Tuning a nanobody against a Bradyrhizobium DUF6894 protein

The target is a DUF6894 domain-containing protein from Bradyrhizobium, possibly one domain of it: MPLYHFDLVNTKTVADQGGAELADDIAAMDSADNIARRLLGEHPNLKNRHYSILVTNEDGDEICRLPLDIIH

The starting nanobody (VHH) is: QLQLVESGGGLVQAGGSLRLSCTASGSAYYMGWFRQGPGKEREFVAVIFVKNGLTYYVDSVKGRFTISRDNAKNTLYLQMNSLKSEDTAVYYCAAEEPYGYGWDYWGKGTRVTVSS

Folding the sequences together gives this model.
Amino acid sequence: MPLYHFDLVNTKTVADQGGAELADDIAAMDSADNIARRLLGEHPNLKNRHYSILVTNEDGDEICRLPLDIIH
Amino acid sequence: QLQLVESGGGLVQAGGSLRLSCTASGSAYYMGWFRQGPGKEREFVAVIFVKNGLTYYVDSVKGRFTISRDNAKNTLYLQMNSLKSEDTAVYYCAAEEPYGYGWDYWGKGTRVTVSS
């Protein structure tokens, strides 16, 4: 299965959130959603501060940036 | 400067369908829909990542709403099926700059009213 990497990013910071072998980009988006929800549960102050979960594939290509400000 | 113009709003009975459109004056990196119901804060509905077509939805609309884009026309769509009264809102088209972490461009909105 393809390997994906997840980072918590904004304009100044990058905090590694680990990686996972996932079936496809849709599964990677679901994982990013779960990571964002966990982070906001632990650190609610991250909301509305321009953070995103950056999803990259094993070739280093950006798949997406999931903004934390759209998570419920 | 990117300009966004929504259309397609209207009055519809619960269980019905509407398709919203948003014509963009140029390309954006991400495009999406937000909505603001009566007495509520504006909330996220759906986003499409223009580069690869990935989509993400708020849980309350999954399976009922579909976001899509016609790249040739720079037009964003929101197909809304199985409409409920809680979907009543002004719907806003929005777009993000390539390196932004927020939504920089907004339309003026199109009103959707779902009657029971």

The site on the target spans a helix face (D25, I26, M29, D33, R37), a strand and the chain end beyond it (E62 to H72), and loop residues T11 and H50. Numbering is sequential along each chain, not an antibody scheme, and all mutations are in the binder. Both the structures and the binding effects are computed, and none has been checked by experiment.

1. With E96->K and P98->G, predicted binding weakens. Neither original residue holds a steady contact, and the mutant cannot be placed reliably, so contacts don't explain the loss. Reversing a charge or loosening the backbone may disturb this binder loop.

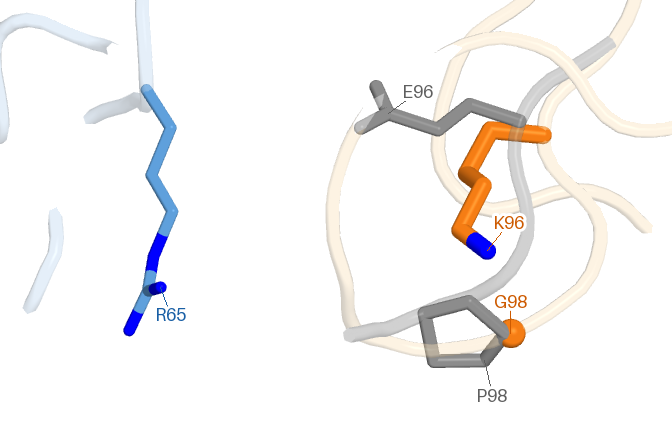
E96->K and P98->G near target R65, with old side chains gray, new ones orange and target residues blue. Throughout, dashed lines are the polar contacts of just the one model drawn; the text goes by what most predictions agree on, which may be fewer bonds.

2. If Y29->L, Y30->L and V47->F are made, the binder is expected to bind about equally well. L29 stays marginal, but positions 30 and 47 go from grazing the target to real packing: L30 against target P67, and F47 across target M29, C64, L66, P67 and I70. Losses elsewhere, including binder D59's salt bridge to target R37, may offset this. The starting design stays.

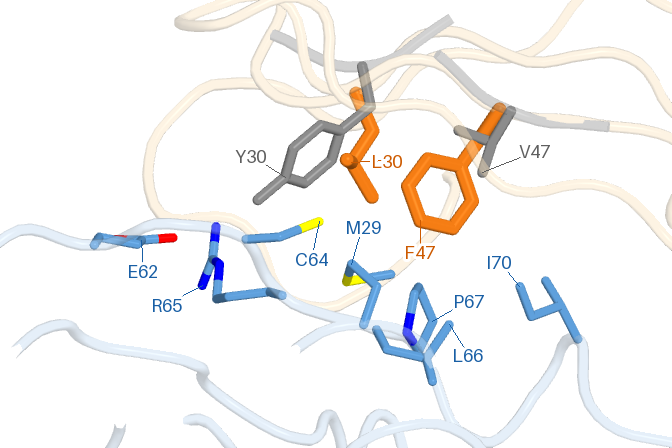
V47->F and Y30->L with target M29, C64, L66, P67 and I70.

3. In this model, Y56->L, G100->Y and Y101->N appear to leave binding no better or worse. L56 still meets target M29, D33 and L66, but gives up the D33 hydrogen bond and the reach to I70 and I71. N101 leaves target T11 and hydrogen-bonds to the backbone of target H50 and Y51, while position 100 stays unengaged. The binder shifts, and the trades seem to cancel, so none is kept.

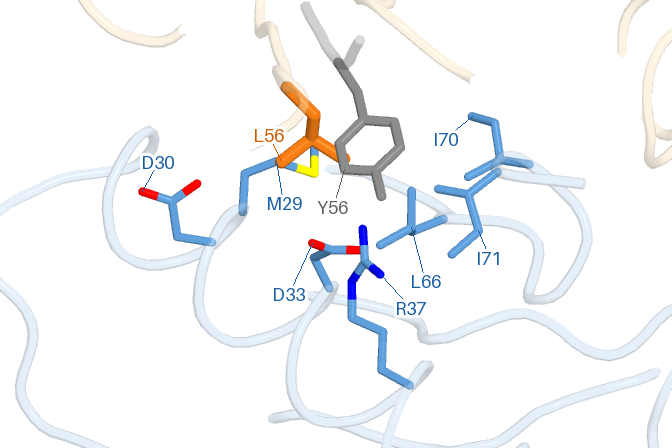
Y56->L with target M29, D33, L66, I70 and I71.

4. With Y30->F, F49->L and N52->H, predicted binding weakens sharply. Binder F49 had rested against target M29, C64 and R65, N52 had hydrogen-bonded to the target I63 backbone, and Y30 had only brushed target R65. No dependable complex emerges, perhaps because the strand loses packing and a hydrogen bond together.

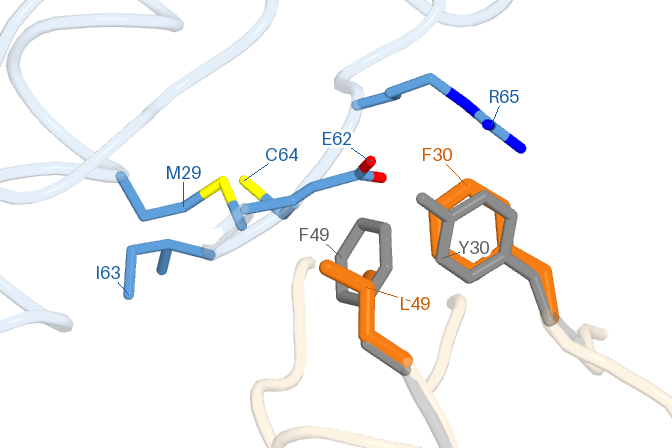
F49->L and Y30->F laid onto the earlier pose, beside target M29 and E62 to R65.

5. If Y56->D and Y101->W are made, the binder is expected to bind far worse, with no clear placement. Aspartate removes Y56's broad packing and would put a negative charge near target D33, its former hydrogen-bond partner. Tryptophan may also fit poorly where Y101 lay against target T11 and H50.

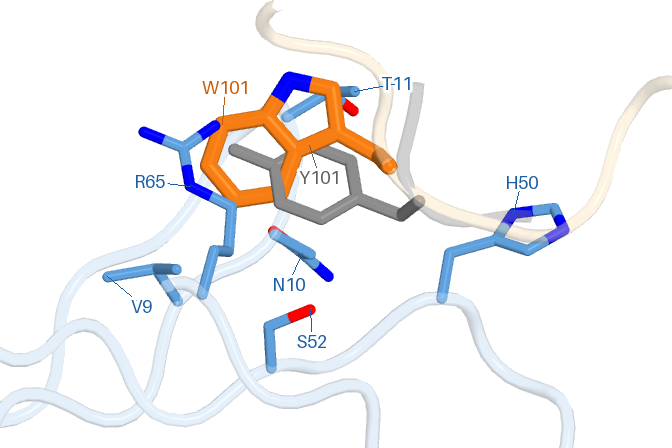
Y101->W with target N10, T11, H50 and S52.

6. In this model, F49->E and E97->H appear to leave the binder much worse at binding, and its position is uncertain. E97 had no stable contact, so suspicion falls on position 49, where burying a carboxylate against target M29 and C64 would probably be costly.

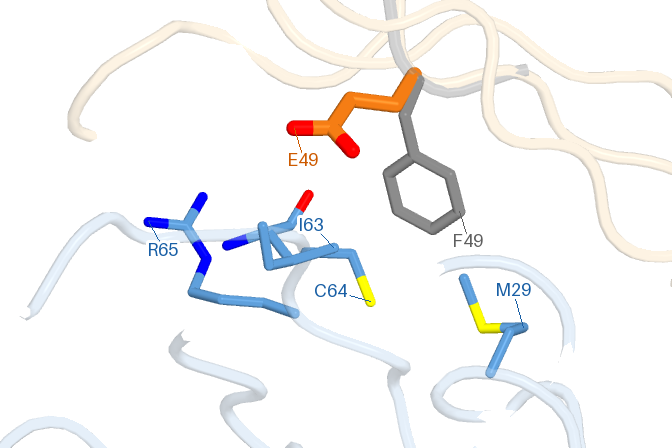
F49->E laid onto the earlier pose, beside target M29, I63, C64 and R65.

7. With F49->Y and G102->N, predicted binding weakens. Y49 keeps the ring's contacts with target M29, C64 and R65 and adds a hydrogen bond to the R65 backbone, while N102 skims target H50 as glycine did. The contacts don't explain the drop, and an added hydrogen bond evidently guarantees nothing.

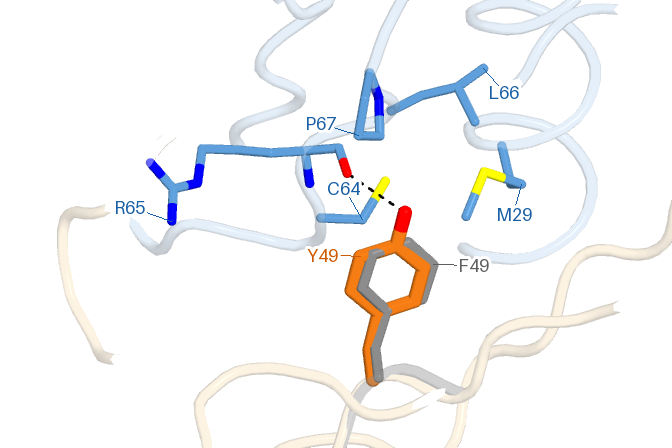
F49->Y with target M29 and C64 to P67.

8. If L54->I and P98->R are made, the binder is expected to bind worse. L54 had covered target D25, I26 and M29, whereas I54 reaches only M29, and binder D59 loses its salt bridge to target R37. Position 98 has no lasting contact either way, which suggests that isoleucine's branching near the backbone suits this helix face poorly.

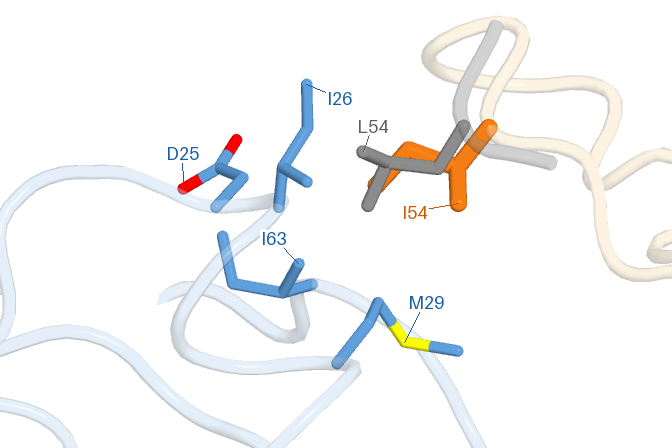
L54->I with target D25, I26 and M29.

9. In this model, Y29->F and F49->L appear to leave binding far weaker, with no trustworthy pose. Y29 had only light contact with target E62 and R65. Since design 4 shares F49->L, leucine may be a poor replacement for the ring against target M29, C64 and R65, though neither design isolates it.

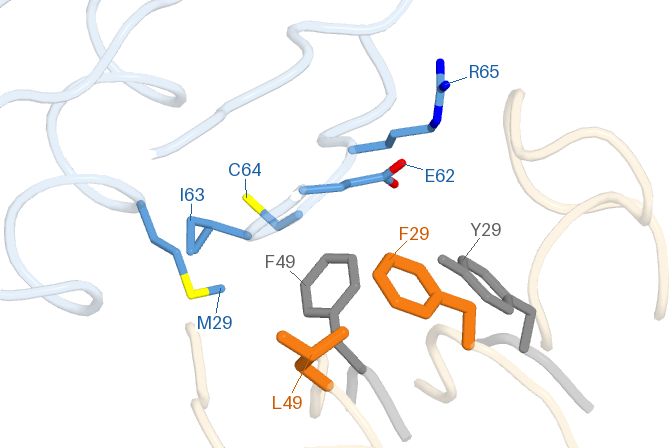
Y29->F and F49->L with target M29 and E62 to R65.

10. With K51->D and L54->N, predicted binding falls steeply and the complex is poorly defined. K51 had sat at the edge of target E62, which aspartate could repel. Polar asparagine probably also sacrifices leucine's nonpolar contact with target I26 and M29.

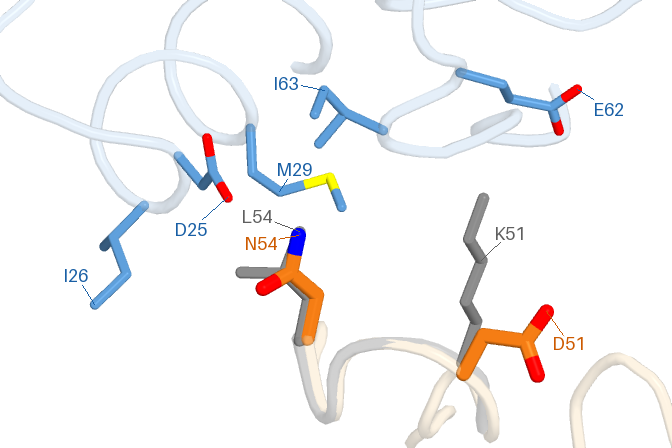
L54->N and K51->D laid onto the earlier pose, beside target D25, I26, M29 and E62.

11. If Y30->L, V47->F and E96->M are made, the binder is expected to bind better, making this the best design so far. Where there was little contact, L30 now meets target P67, F47 covers target C64, L66, P67 and I70, and M96 just reaches P67. Unlike design 2, this one replaces E96 and retains Y29, which now leans on target R65, and it keeps binder D59's salt bridge. Any of these differences might let the added hydrophobic packing pay off.

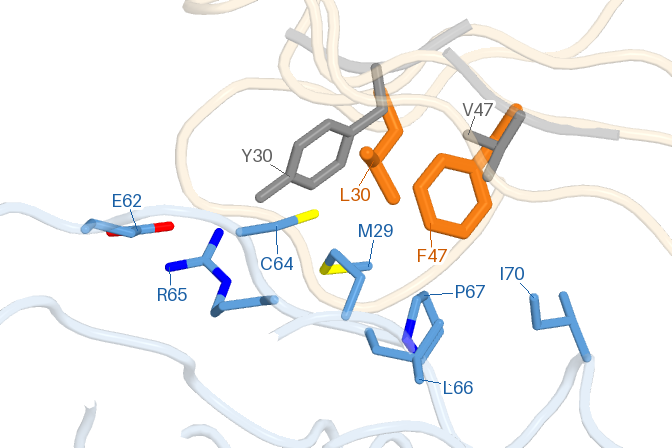
V47->F and Y30->L with target C64 to P67 and I70.

12. In this model, Y29->L, F49->N and P98->R appear to improve binding over design 11, and all are carried forward. L29 gives up tyrosine's hydrogen bonds to target E62 and the R65 backbone, N49 keeps contact with target C64 but loses packing against I63, and R98 finds no steady partner. Meanwhile binder M96 settles against target P67, and binder Y99 against target R65. That adjustment may help, but the mutated residues' own contacts don't explain the gain.

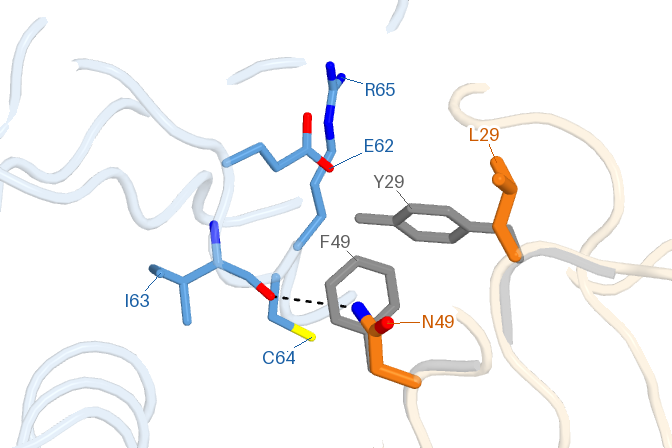
F49->N and Y29->L with target E62 to R65.

13. With Y99->N and Y101->Q, predicted binding improves again, and this becomes the best design so far. Y101 had by now only grazed target H50, whereas Q101 lies against it and adds a backbone hydrogen bond. N99 lets go of target R65, and binder R98 forms a salt bridge with target E62, despite sitting near the positive R65. The new polar contacts plausibly outweigh the lost packing.

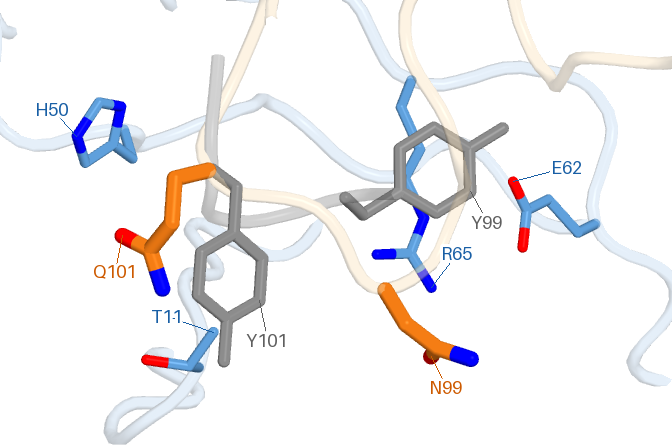
Y101->Q and Y99->N with target T11, H50, E62 and R65.

14. If F47->W, L54->I and R98->S are made, the binder is expected to bind far worse than design 13, and it has no reliable placement. Tryptophan may overfill F47's spot against target C64, L66, P67 and I70. Serine cannot keep the salt bridge to target E62, and I54, replacing leucine at target D25, was already suspect in design 8.

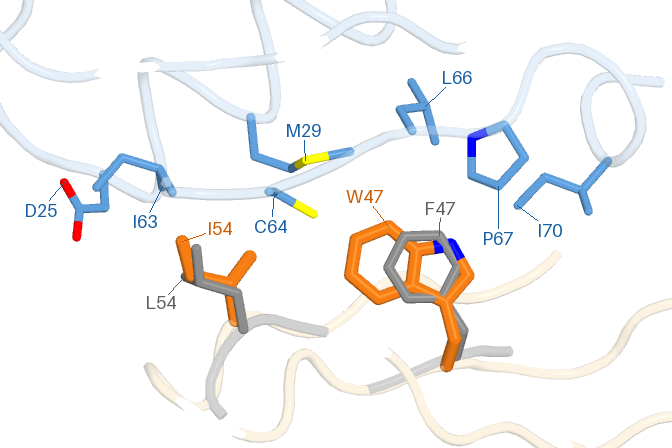
F47->W and L54->I with target D25, C64, L66, P67 and I70.

15. In this model, L29->D, R98->K and W103->L appear to leave the binder worse at binding. L29 had come to rest on target R65, a contact D29 loses despite its complementary charge. K98 stays positive but drops the bridge to target E62, and L103 meets target P67 instead of I70. Binder F47 also slips off target L66 and P67, so several losses probably contribute.

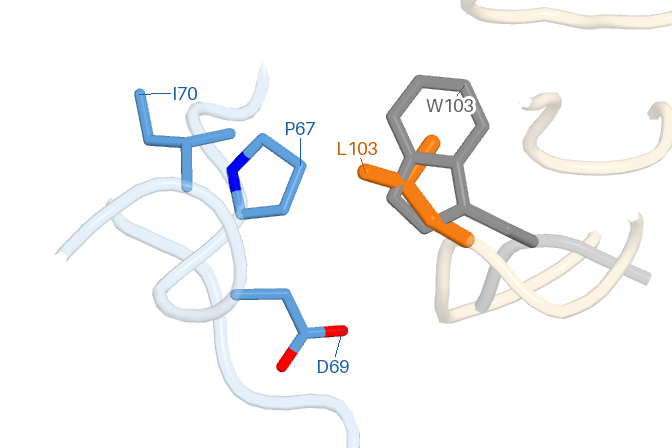
W103->L with target P67, D69 and I70.

16. With Y56->R, R98->L and G102->L, predicted binding weakens greatly, leaving no credible pose. Arginine could in principle pair with target D33, but probably cannot reproduce Y56's fit against target L66, I70 and I71. L98 forfeits the bridge to target E62, and L102 adds bulk where glycine brushed target H50.

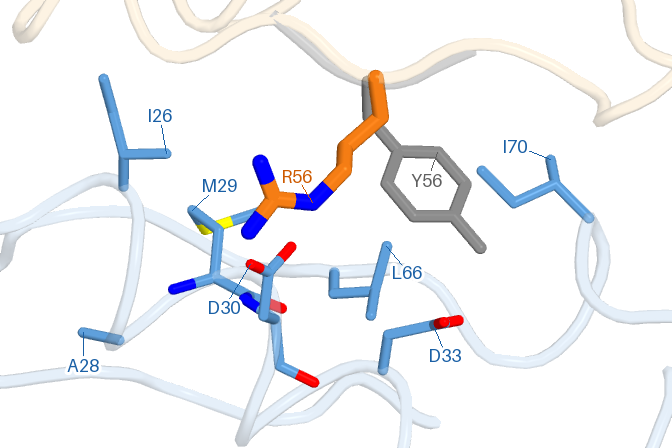
Y56->R laid onto the earlier pose, beside target M29, D33, L66 and I70.

The best overall is design 13, which has a confidently modelled interface and is predicted to bind far better than the start. It carries Y29->L, Y30->L, V47->F, F49->N, E96->M, P98->R, Y99->N and Y101->Q: QLQLVESGGGLVQAGGSLRLSCTASGSALLMGWFRQGPGKEREFVAFINVKNGLTYYVDSVKGRFTISRDNAKNTLYLQMNSLKSEDTAVYYCAAMERNGQGWDYWGKGTRVTVSS

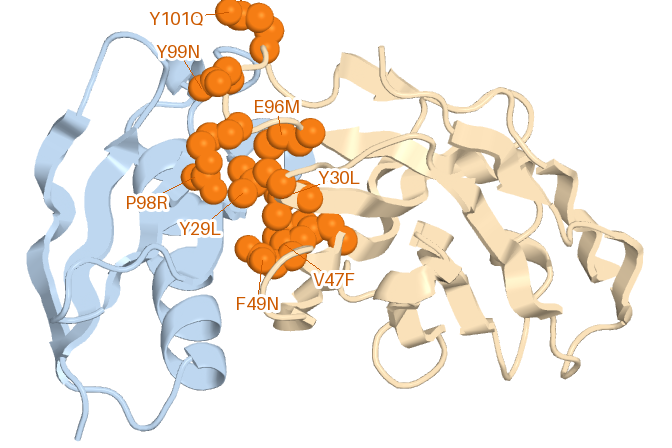
The final complex, with the target pale blue, the binder pale orange and side chains changed from the start as orange spheres.

The predictions favor a hydrophobic centre over target C64, L66, P67 and I70. Binder F47 spans that patch, L30 and M96 flank P67, and the binder aromatics F34, F44 and W103 surround I70. On the helix side they favor tyrosine at 56, which combines packing with a hydrogen bond to target D33, and leucine at 54 against target D25.

Around that centre, they favor well-placed polar groups: binder N49 and N52 hydrogen-bonding to the target I63 backbone, Q101 against target H50, and R98 pairing with target E62. Position 49 need not be aromatic, at least once F47 is present.

The choices to avoid, going by these predictions, are a charge at 56, isoleucine or asparagine at 54, tryptophan at 47, and replacing R98 once its salt bridge has formed. Leucine, glutamate and tyrosine at 49 also fare poorly in the starting background. Every mutation came with others, so each of these preferences is an inference from combinations.